# A nanobody against the helix-and-strand surface of a protein adenylyltransferase

A phenylalanine on one of the target's helices was the landmark of this site, surrounded by side chains from the binder's framework, CDR2 and CDR3. The target was a protein adenylyltransferase, possibly a single domain of it, and the binder was a nanobody (VHH). All structures and outcomes here were computed, not measured.

Target sequence: MYVIETLRRHGKEIRERFSVRRMGVFGSYARGDQREGSDVDILVEFDKPTFDNFMDLSIYLKDLLGKEVDLVTPNSLSPYIRPMVEKEVVWCG

Starting binder: EVQLVESGGRLVRTGGSLRLSCAASGFISSIYGMGWFRQAPGKEREVVAAIRLRTGSTWHADSVKGRFTISRDNAKNTVYLQMNSLKPEDTAVYYCAAKAILPYTGERVTYWGQGTQVTVSS

A model of the two together, with the target as the first chain:
Amino acid sequence: MYVIETLRRHGKEIRERFSVRRMGVFGSYARGDQREGSDVDILVEFDKPTFDNFMDLSIYLKDLLGKEVDLVTPNSLSPYIRPMVEKEVVWCG
Amino acid sequence: EVQLVESGGRLVRTGGSLRLSCAASGFISSIYGMGWFRQAPGKEREVVAAIRLRTGSTWHADSVKGRFTISRDNAKNTVYLQMNSLKPEDTAVYYCAAKAILPYTGERVTYWGQGTQVTVSS
């Protein structure tokens, strides 16, 4: 399955259902060096972060991709790693 | 079936600390995320913090960020809410919630505990 391509195809639904401003892939799936069983690292900016949006988006993405996801917001990134993540992130919409 | 049991709520004074526990039992393999909500008298139930159990990713409401911390102990099937710098405004019944996917139907459900009272006095 092509993670980035799949996320882009569903971009409108993701933005509208979960109040997502934009979302991208970073880490091994963005670099293309993922191993079998690697979690998909996803950076998400919410317009309205809620319990349901956080949890429901995580489940939606797991179901959509057939893979475990690690959903991260920009404010949870340390100042040390944030520039590296921002440089490597592949935005999906 | 999943049962959630909260504990640790009590009376504390302003500036104090308290740790809440929520133990999950039953069909716990279906749970993918847990969280804490609170409801003050006359107010709607509001989310306080959330955690994804597989990855440990957390989220906290702005009103408690920096003072409250959700954490987990997967070996005990338990999540915690560490509450520091407590204020009278934190007075509420605190509820544990768990999100699960039922394996037979694929249905997504939310389980709730019965709540534990936290009272913060001046």

Numbering is sequential along each chain and follows no antibody scheme. The landmark, target Phe51, lay against binder Phe37, Val47, Ala50 and Lys99. Target Phe54, Met55 and Ile59 extended this nonpolar helical face, with Asp52 and Asp56 alongside. CDR2 also reached a target strand containing Val69 and Asp70, and the acidic loop residues Asp39 and Glu68. Each trial modified the best design so far, called the template, and was compared with it.

## The helical face around target Ser58

The first trial made Y32F in CDR1, where the tyrosine rested on target Ile59. The prediction was an improvement on the template, and Y32F was carried forward. Phe32 covered target Met55 and Ser58 as well as Ile59, while binder Arg52 left Ser58. Removing the hydroxyl probably let the ring settle more fully onto this largely nonpolar surface.

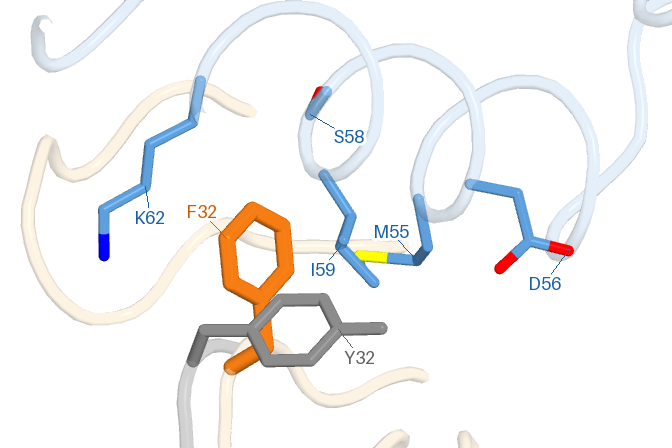
Y32F, with the old side chain in gray, the new one in orange, and target residues including Met55, Ser58 and Ile59 in blue. The close-ups each come from a single predicted structure, whose polar contacts are dashed; some don't hold up in repeat predictions, and the text doesn't count them.

F32M then exchanged that ring, with its contacts to target Met55, Ser58 and Ile59, for a flexible chain. It appeared to impair predicted binding, so Phe32 stayed. Met32 reached only Ile59, and binder Arg52 returned to target Ser58 while losing a salt bridge to Glu68. A flat ring seemed to cover this patch better than methionine could.

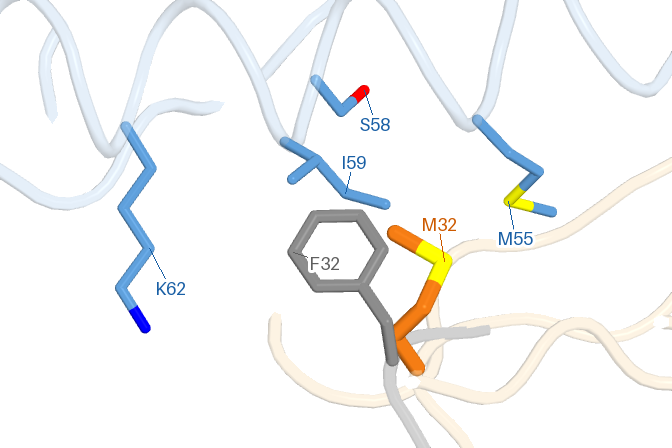
F32M beside target Met55, Ser58, Ile59 and Lys62.

R52L replaced the CDR2 arginine that paired with target Glu68. The model pointed to a gain in affinity, and Leu52 joined the template. The leucine nestled against target Phe54, Met55 and Ser58, while binder Thr55 gained a hydrogen bond to the target's Val69 backbone and binder Ser57 closed onto Asp70. A compact hydrophobe probably suited the helix and let CDR2 approach the strand. That apparently outweighed the lost Glu68 pairing, along with the separation of binder Arg54 from target Asp39 and of Phe32 from target Met55.

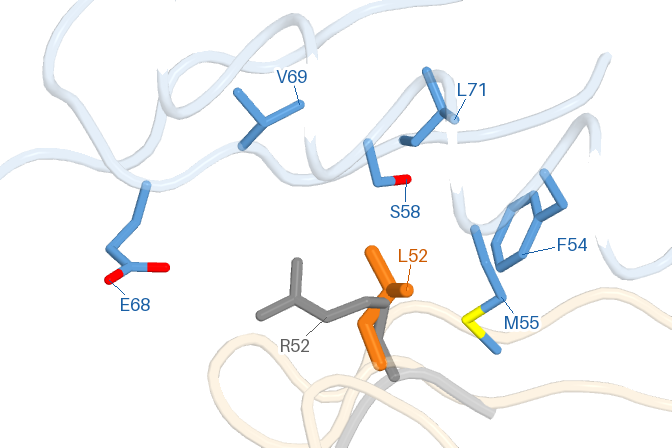
R52L among target Phe54, Met55, Ser58, Glu68, Val69 and Leu71.

F32T/G35Q altered binder Phe32, then lying on target Ser58 and Ile59, and Gly35, which grazed target Phe51. Bearing these substitutions, the binder was predicted to bind far less strongly, and neither was kept. Thr32 made no lasting contact, Gln35 only brushed target Met55, and the pose shifted. Binder Leu52 reached target Phe51, but Phe37 and Val47 came off it, and Ala50 left target Phe54. The missing ring, the added bulk or both could have been responsible.

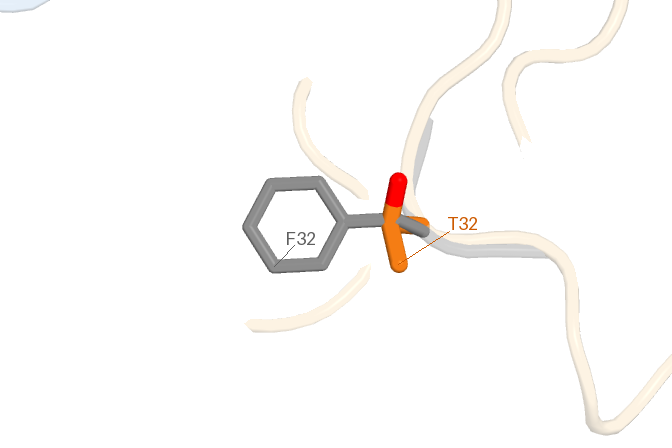
F32T with the old binder laid onto the new pose and no target residue near enough to draw.

## CDR2 along the target strand

T55N changed a binder threonine that lay against target Glu68 and Val69 and hydrogen-bonded to the Val69 backbone. The variant was computed to be a far worse binder and was dropped. Asn55 kept the backbone bond and added one to target Asp70, but lost the threonine's packing, while binder Ser57 lost its hold on Asp70. The new bond may simply have displaced a neighbor's, at the cost of a snug, branched side chain.

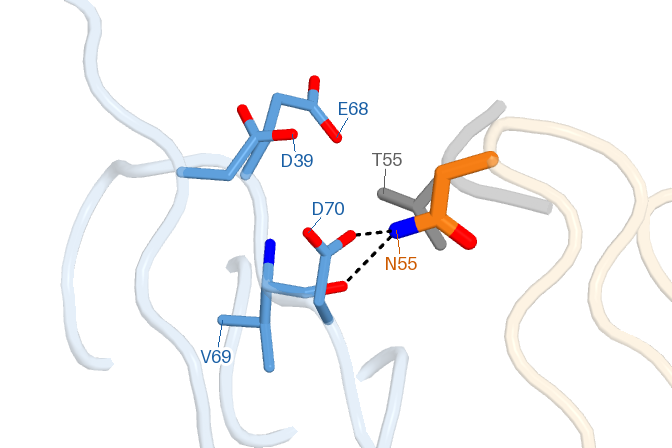
T55N beside target Asp39, Glu68, Val69 and Asp70.

W59Y changed the binder tryptophan that spanned target Pro49, Phe54 and Thr73. In comparison with the template, the variant showed a loss of predicted affinity, and Trp59 remained. Tyr59 still met Pro49 and Phe54 but not Thr73, suggesting that the breadth of the indole mattered.

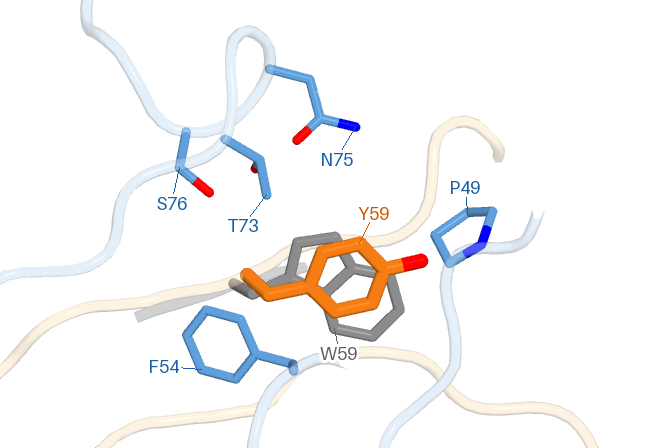
W59Y with target Pro49, Phe54, Thr73, Asn75 and Ser76.

## CDR3 and CDR1 over the helix

K99N replaced a CDR3 lysine that lay across target Phe51 and Met55 and formed salt bridges with Asp52 and Asp56. The prediction was a large regression from the template, which was retained. The variant could not be placed reliably, so its contacts were unknown. Asparagine lacks both the charge and the long hydrocarbon stem of lysine, and either loss might have contributed.

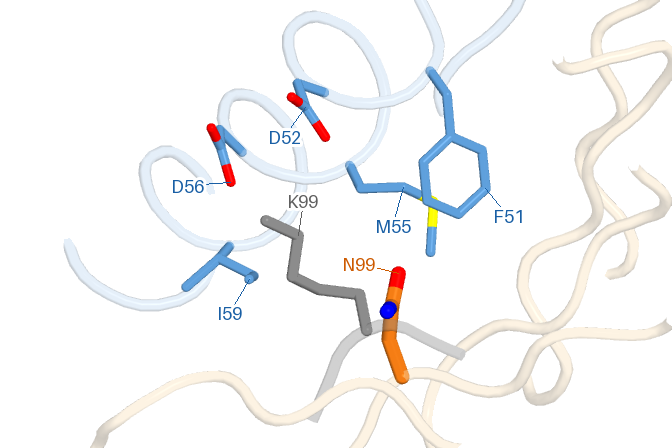
K99N with target Phe51, Asp52, Met55, Asp56 and Ile59.

I101F put a ring where binder Ile101 met target Ile59. It appeared to impair binding in the model and was not adopted. Phe101 still touched Ile59, but binder Phe32 moved from target Ser58 to Met55, and binder Thr55 lost its packing and hydrogen bond at target Val69. The larger residue found no new partner and may have disturbed the seating of the other loops.

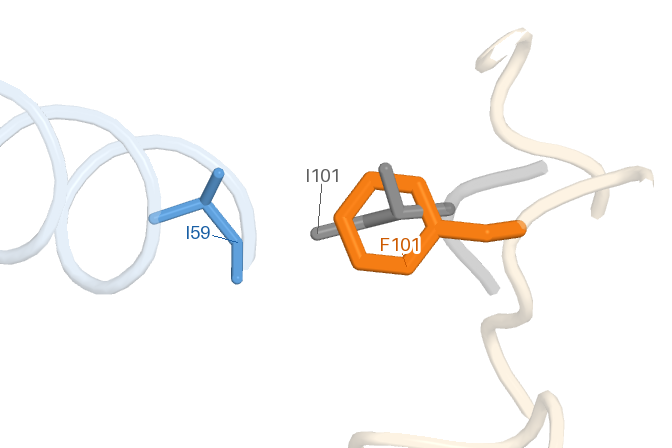
I101F next to target Ile59.

M34F changed a CDR1 methionine at the fringe of target Phe51 and Met55. The calculation suggested no real difference in affinity, so Met34 stayed. Phe34 was equally peripheral, although binder Thr55 picked up contact with target Asp70. This side chain probably contributed little directly to the interface.

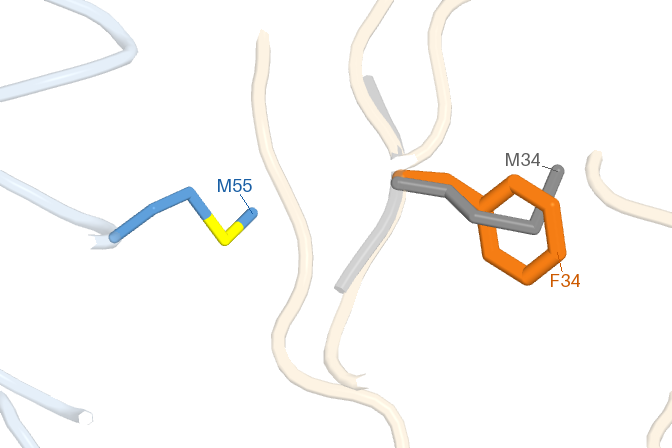
M34F near target Met55.

## The charged and polar margins

R54Y replaced a binder arginine that leaned on target Glu68 and formed a salt bridge with it, while sitting near the like charge of target Lys62. With this substitution the binder was expected to bind less strongly, and Arg54 was retained. Tyr54 only skimmed Glu68. The pairing was apparently worth more than any relief from repulsion by Lys62.

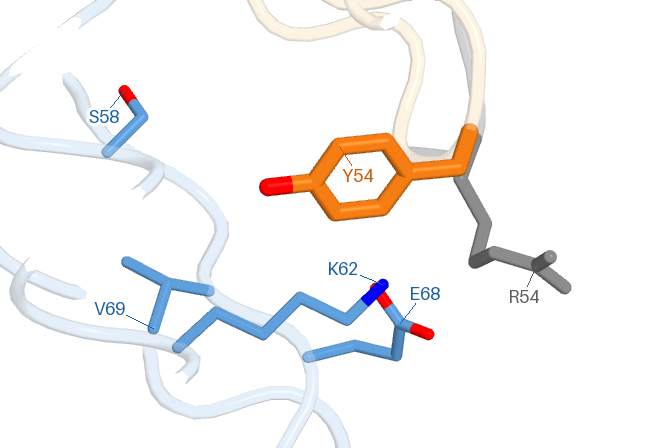
R54Y with target Ser58, Lys62, Glu68 and Val69.

K99Y returned to the binder lysine spanning target Phe51, Met55, Asp52 and Asp56. It was predicted to be a roughly neutral change, and the template kept Lys99. Tyr99 covered Phe51, Met55 and Ile59 and hydrogen-bonded to Asp56. Elsewhere, binder Phe32 gained target Met55 and Trp59 gained target Thr50. A positive charge therefore seemed dispensable when a large side chain supplied broader packing and a polar tip.

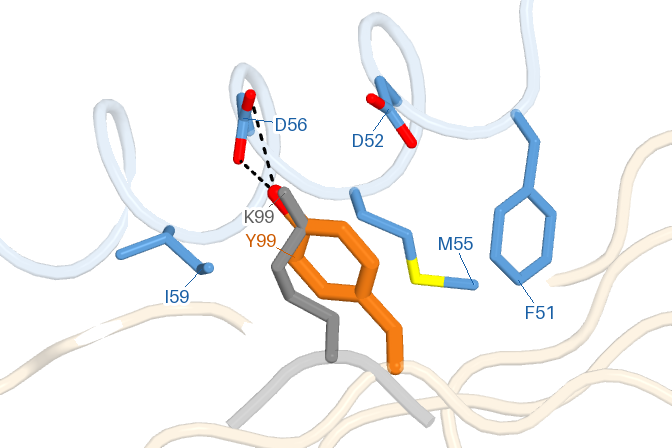
K99Y among target Phe51, Asp52, Met55, Asp56 and Ile59.

T58A shortened a CDR2 threonine that had only glancing contact with target Phe54 and Ser76. Relative to the template, modelled affinity was about unchanged, and the substitution was not taken up. The Ala58 backbone hydrogen-bonded to Ser76 and binder Trp59 reached target Thr50, but binder Thr55 let go of target Val69. These gains and losses may have cancelled.

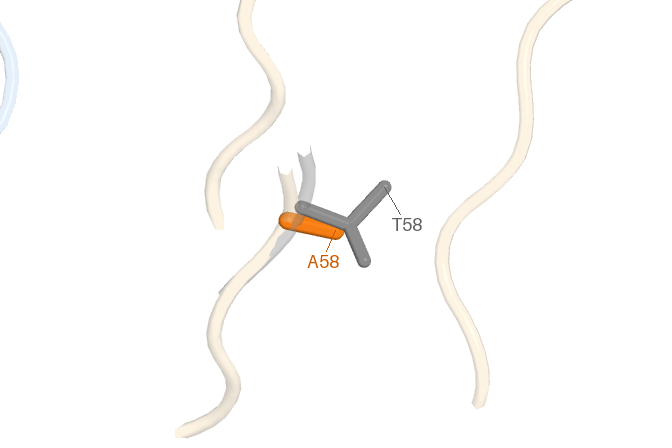
T58A, with no target residue close enough to be shown.

## Target Ile59 and the aspartates of the strand and helix

I101W placed tryptophan at the binder isoleucine facing target Ile59. The computed result was a large regression, and Ile101 stayed. Trp101 kept the Ile59 contact, while binder Phe32 traded target Ser58 for Met55 and Thr55 lost target Val69, just as with I101F. Greater bulk plausibly made this the worse of the aromatic variants, though the contacts alone did not explain the difference.

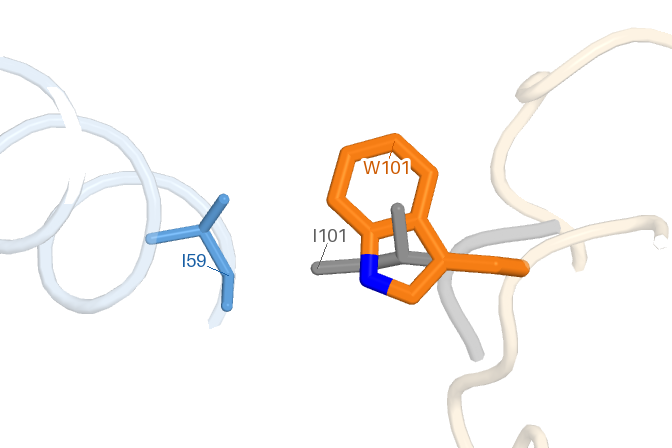
I101W next to target Ile59.

S57D changed a binder serine that sat against target Asp70 and hydrogen-bonded to it and to the Leu71 backbone. It appeared to weaken predicted binding and was set aside. Asp57 kept the backbone bond and touched Asp70 and Leu71, but no longer hydrogen-bonded to Asp70, and binder Thr55 lost target Val69. Repulsion between the neighboring carboxylates was the likely cause.

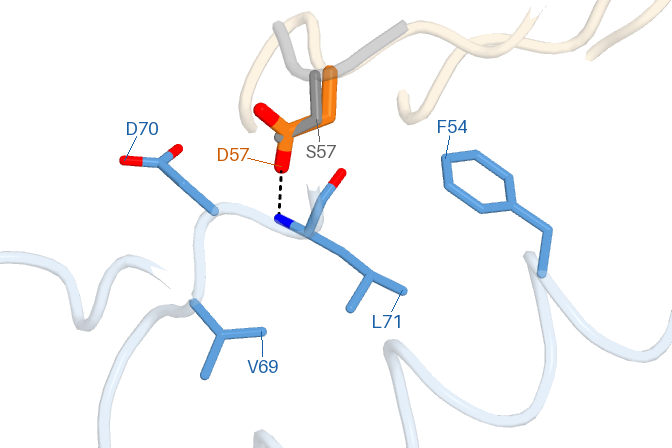
S57D beside target Phe54, Val69, Asp70 and Leu71.

T58S/R108P combined changes at binder Thr58, marginal to target Phe54 and Ser76, and binder Arg108, which rested on target Ile59. The prediction indicated a gain in affinity, and both substitutions entered the template. The binder's new Ser58 scarcely reached Ser76, while Pro108 lay against target Asp56. Binder Arg54 regained its salt bridge with target Asp39, and Thr55 moved its hydrogen bond from target Val69 to Asp70, which it also pressed against. Binder Val47 left target Phe51, and Leu52 left target Ser58. Proline may have stiffened CDR3 in a useful shape, but neither substitution was tested alone, so the credit belonged to the pair.

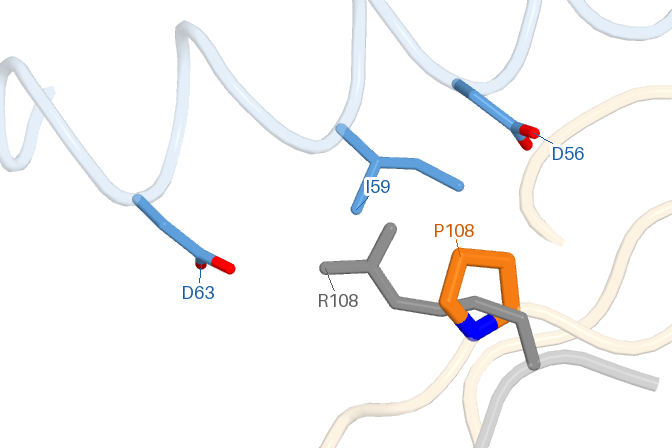
R108P with target Asp56, Ile59 and Asp63.

## Around target Phe51 and Met55

G33W introduced an indole at a CDR1 glycine just within reach of target Met55. Bearing it, the binder was predicted to bind far less strongly, so Gly33 remained. No dependable arrangement of the complex emerged. There was probably too little room between the loop and the helix for so large a side chain.

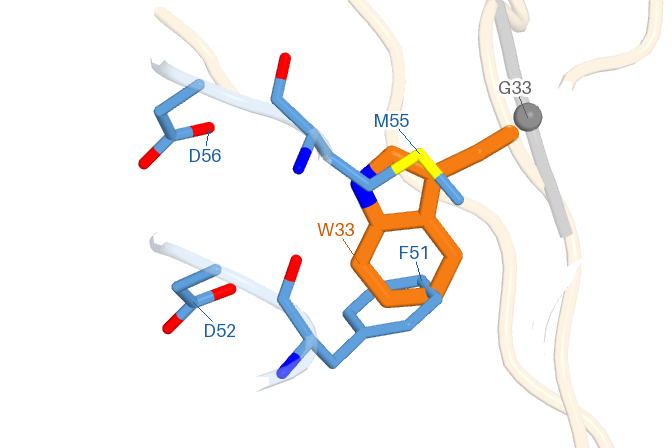
G33W laid onto the earlier design's pose, with target Phe51, Asp52, Met55 and Asp56.

K99T/I101L changed the binder lysine engaging target Phe51, Met55, Asp52 and Asp56, together with the isoleucine on target Ile59. The model marked this as a far worse binder, and neither change was kept. Leu101 still met Ile59, but Thr99 held only Met55. Binder Val47 regained target Phe51 as Ala97 lost it, and binder Thr55 and Lys65 lost hydrogen bonds to the target. The short reach of threonine was a plausible cause, consistent with K99N, although I101L could have contributed.

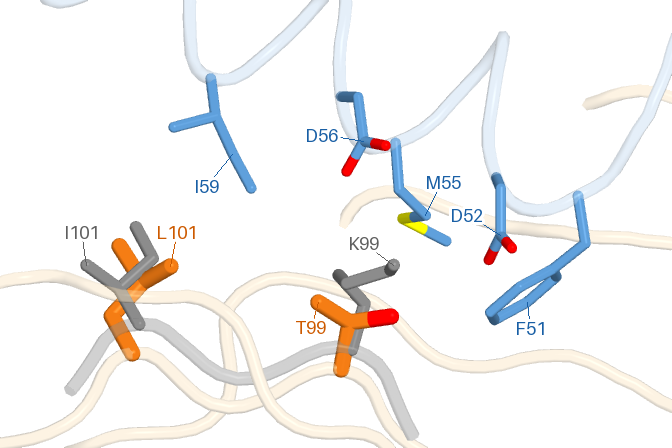
K99T/I101L with target Phe51, Asp52, Met55, Asp56 and Ile59.

W59L/K99N replaced binder Trp59, by then resting on target Pro49 and Thr50, and the same lysine across the helix. Compared with the template, the variant showed a large loss of predicted affinity and was discarded. Its position on the target was too uncertain to assign contacts. K99N alone had been very damaging in an earlier template, so the result said little about Leu59 itself.

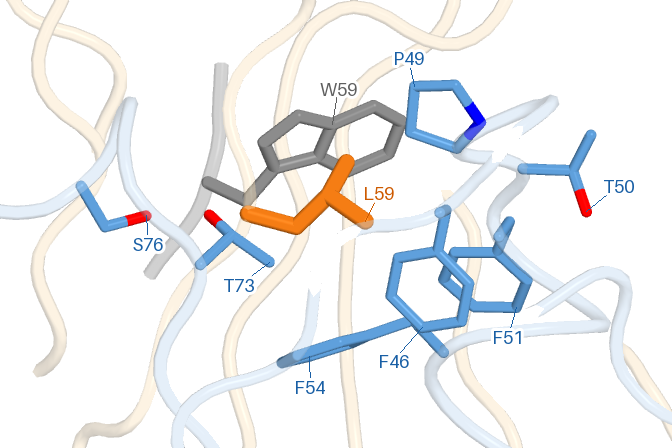
W59L with target residues including Pro49, Thr50, Phe51, Phe54 and Thr73.

G35F added a ring at binder Gly35, which lightly touched target Phe51. The prediction was a large regression from the template, and the glycine stayed. The model found no convincing way to seat the variant. As G35Q had also been part of a much poorer design, glycine here probably left space that Phe51 needed.

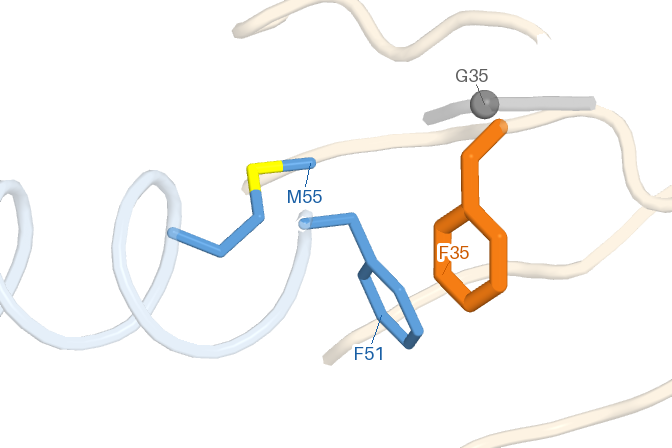
G35F beside target Phe51 and Met55.

## The interface as a whole

The best design carried Y32F/R52L/T58S/R108P. It was predicted to bind far better than the starting binder, and its interface was modelled with confidence.

Final binder: EVQLVESGGRLVRTGGSLRLSCAASGFISSIFGMGWFRQAPGKEREVVAAILLRTGSSWHADSVKGRFTISRDNAKNTVYLQMNSLKPEDTAVYYCAAKAILPYTGEPVTYWGQGTQVTVSS

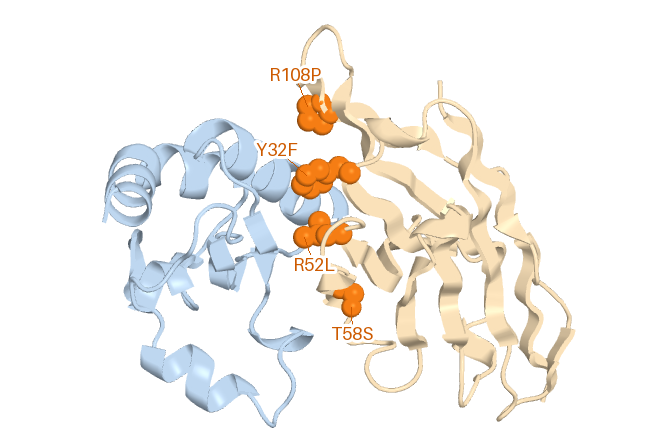
The final complex, with the target in pale blue, the binder in pale orange and the side chains that differ from the start as orange spheres.

The predictions favored close nonpolar coverage of the target helix. On the binder, that meant a phenyl ring at 32 over target Ser58 and Ile59, leucine at 52 against target Phe54 and Met55, and isoleucine at 101 on target Ile59. Binder Phe37, Ala50 and Ala97 surrounded target Phe51, and the broad ring of Trp59 covered the adjoining loop. Position 99 did best with a long side chain that crossed target Phe51 and Met55 and offered a polar tip to Asp56, with lysine and tyrosine serving about equally.

Along the acidic strand and loops, the predictions favored a positive charge at binder 54 for target Glu68 and Asp39, and small hydroxyl side chains at binder 55 and 57 beside target Asp70. Binder Ser58 and Pro108 were supported only as a pair. The changes to avoid in the binder were bulk at Gly33 or Gly35, aromatics at 101, short side chains at 99, asparagine at 55, and a negative charge at 57 facing target Asp70.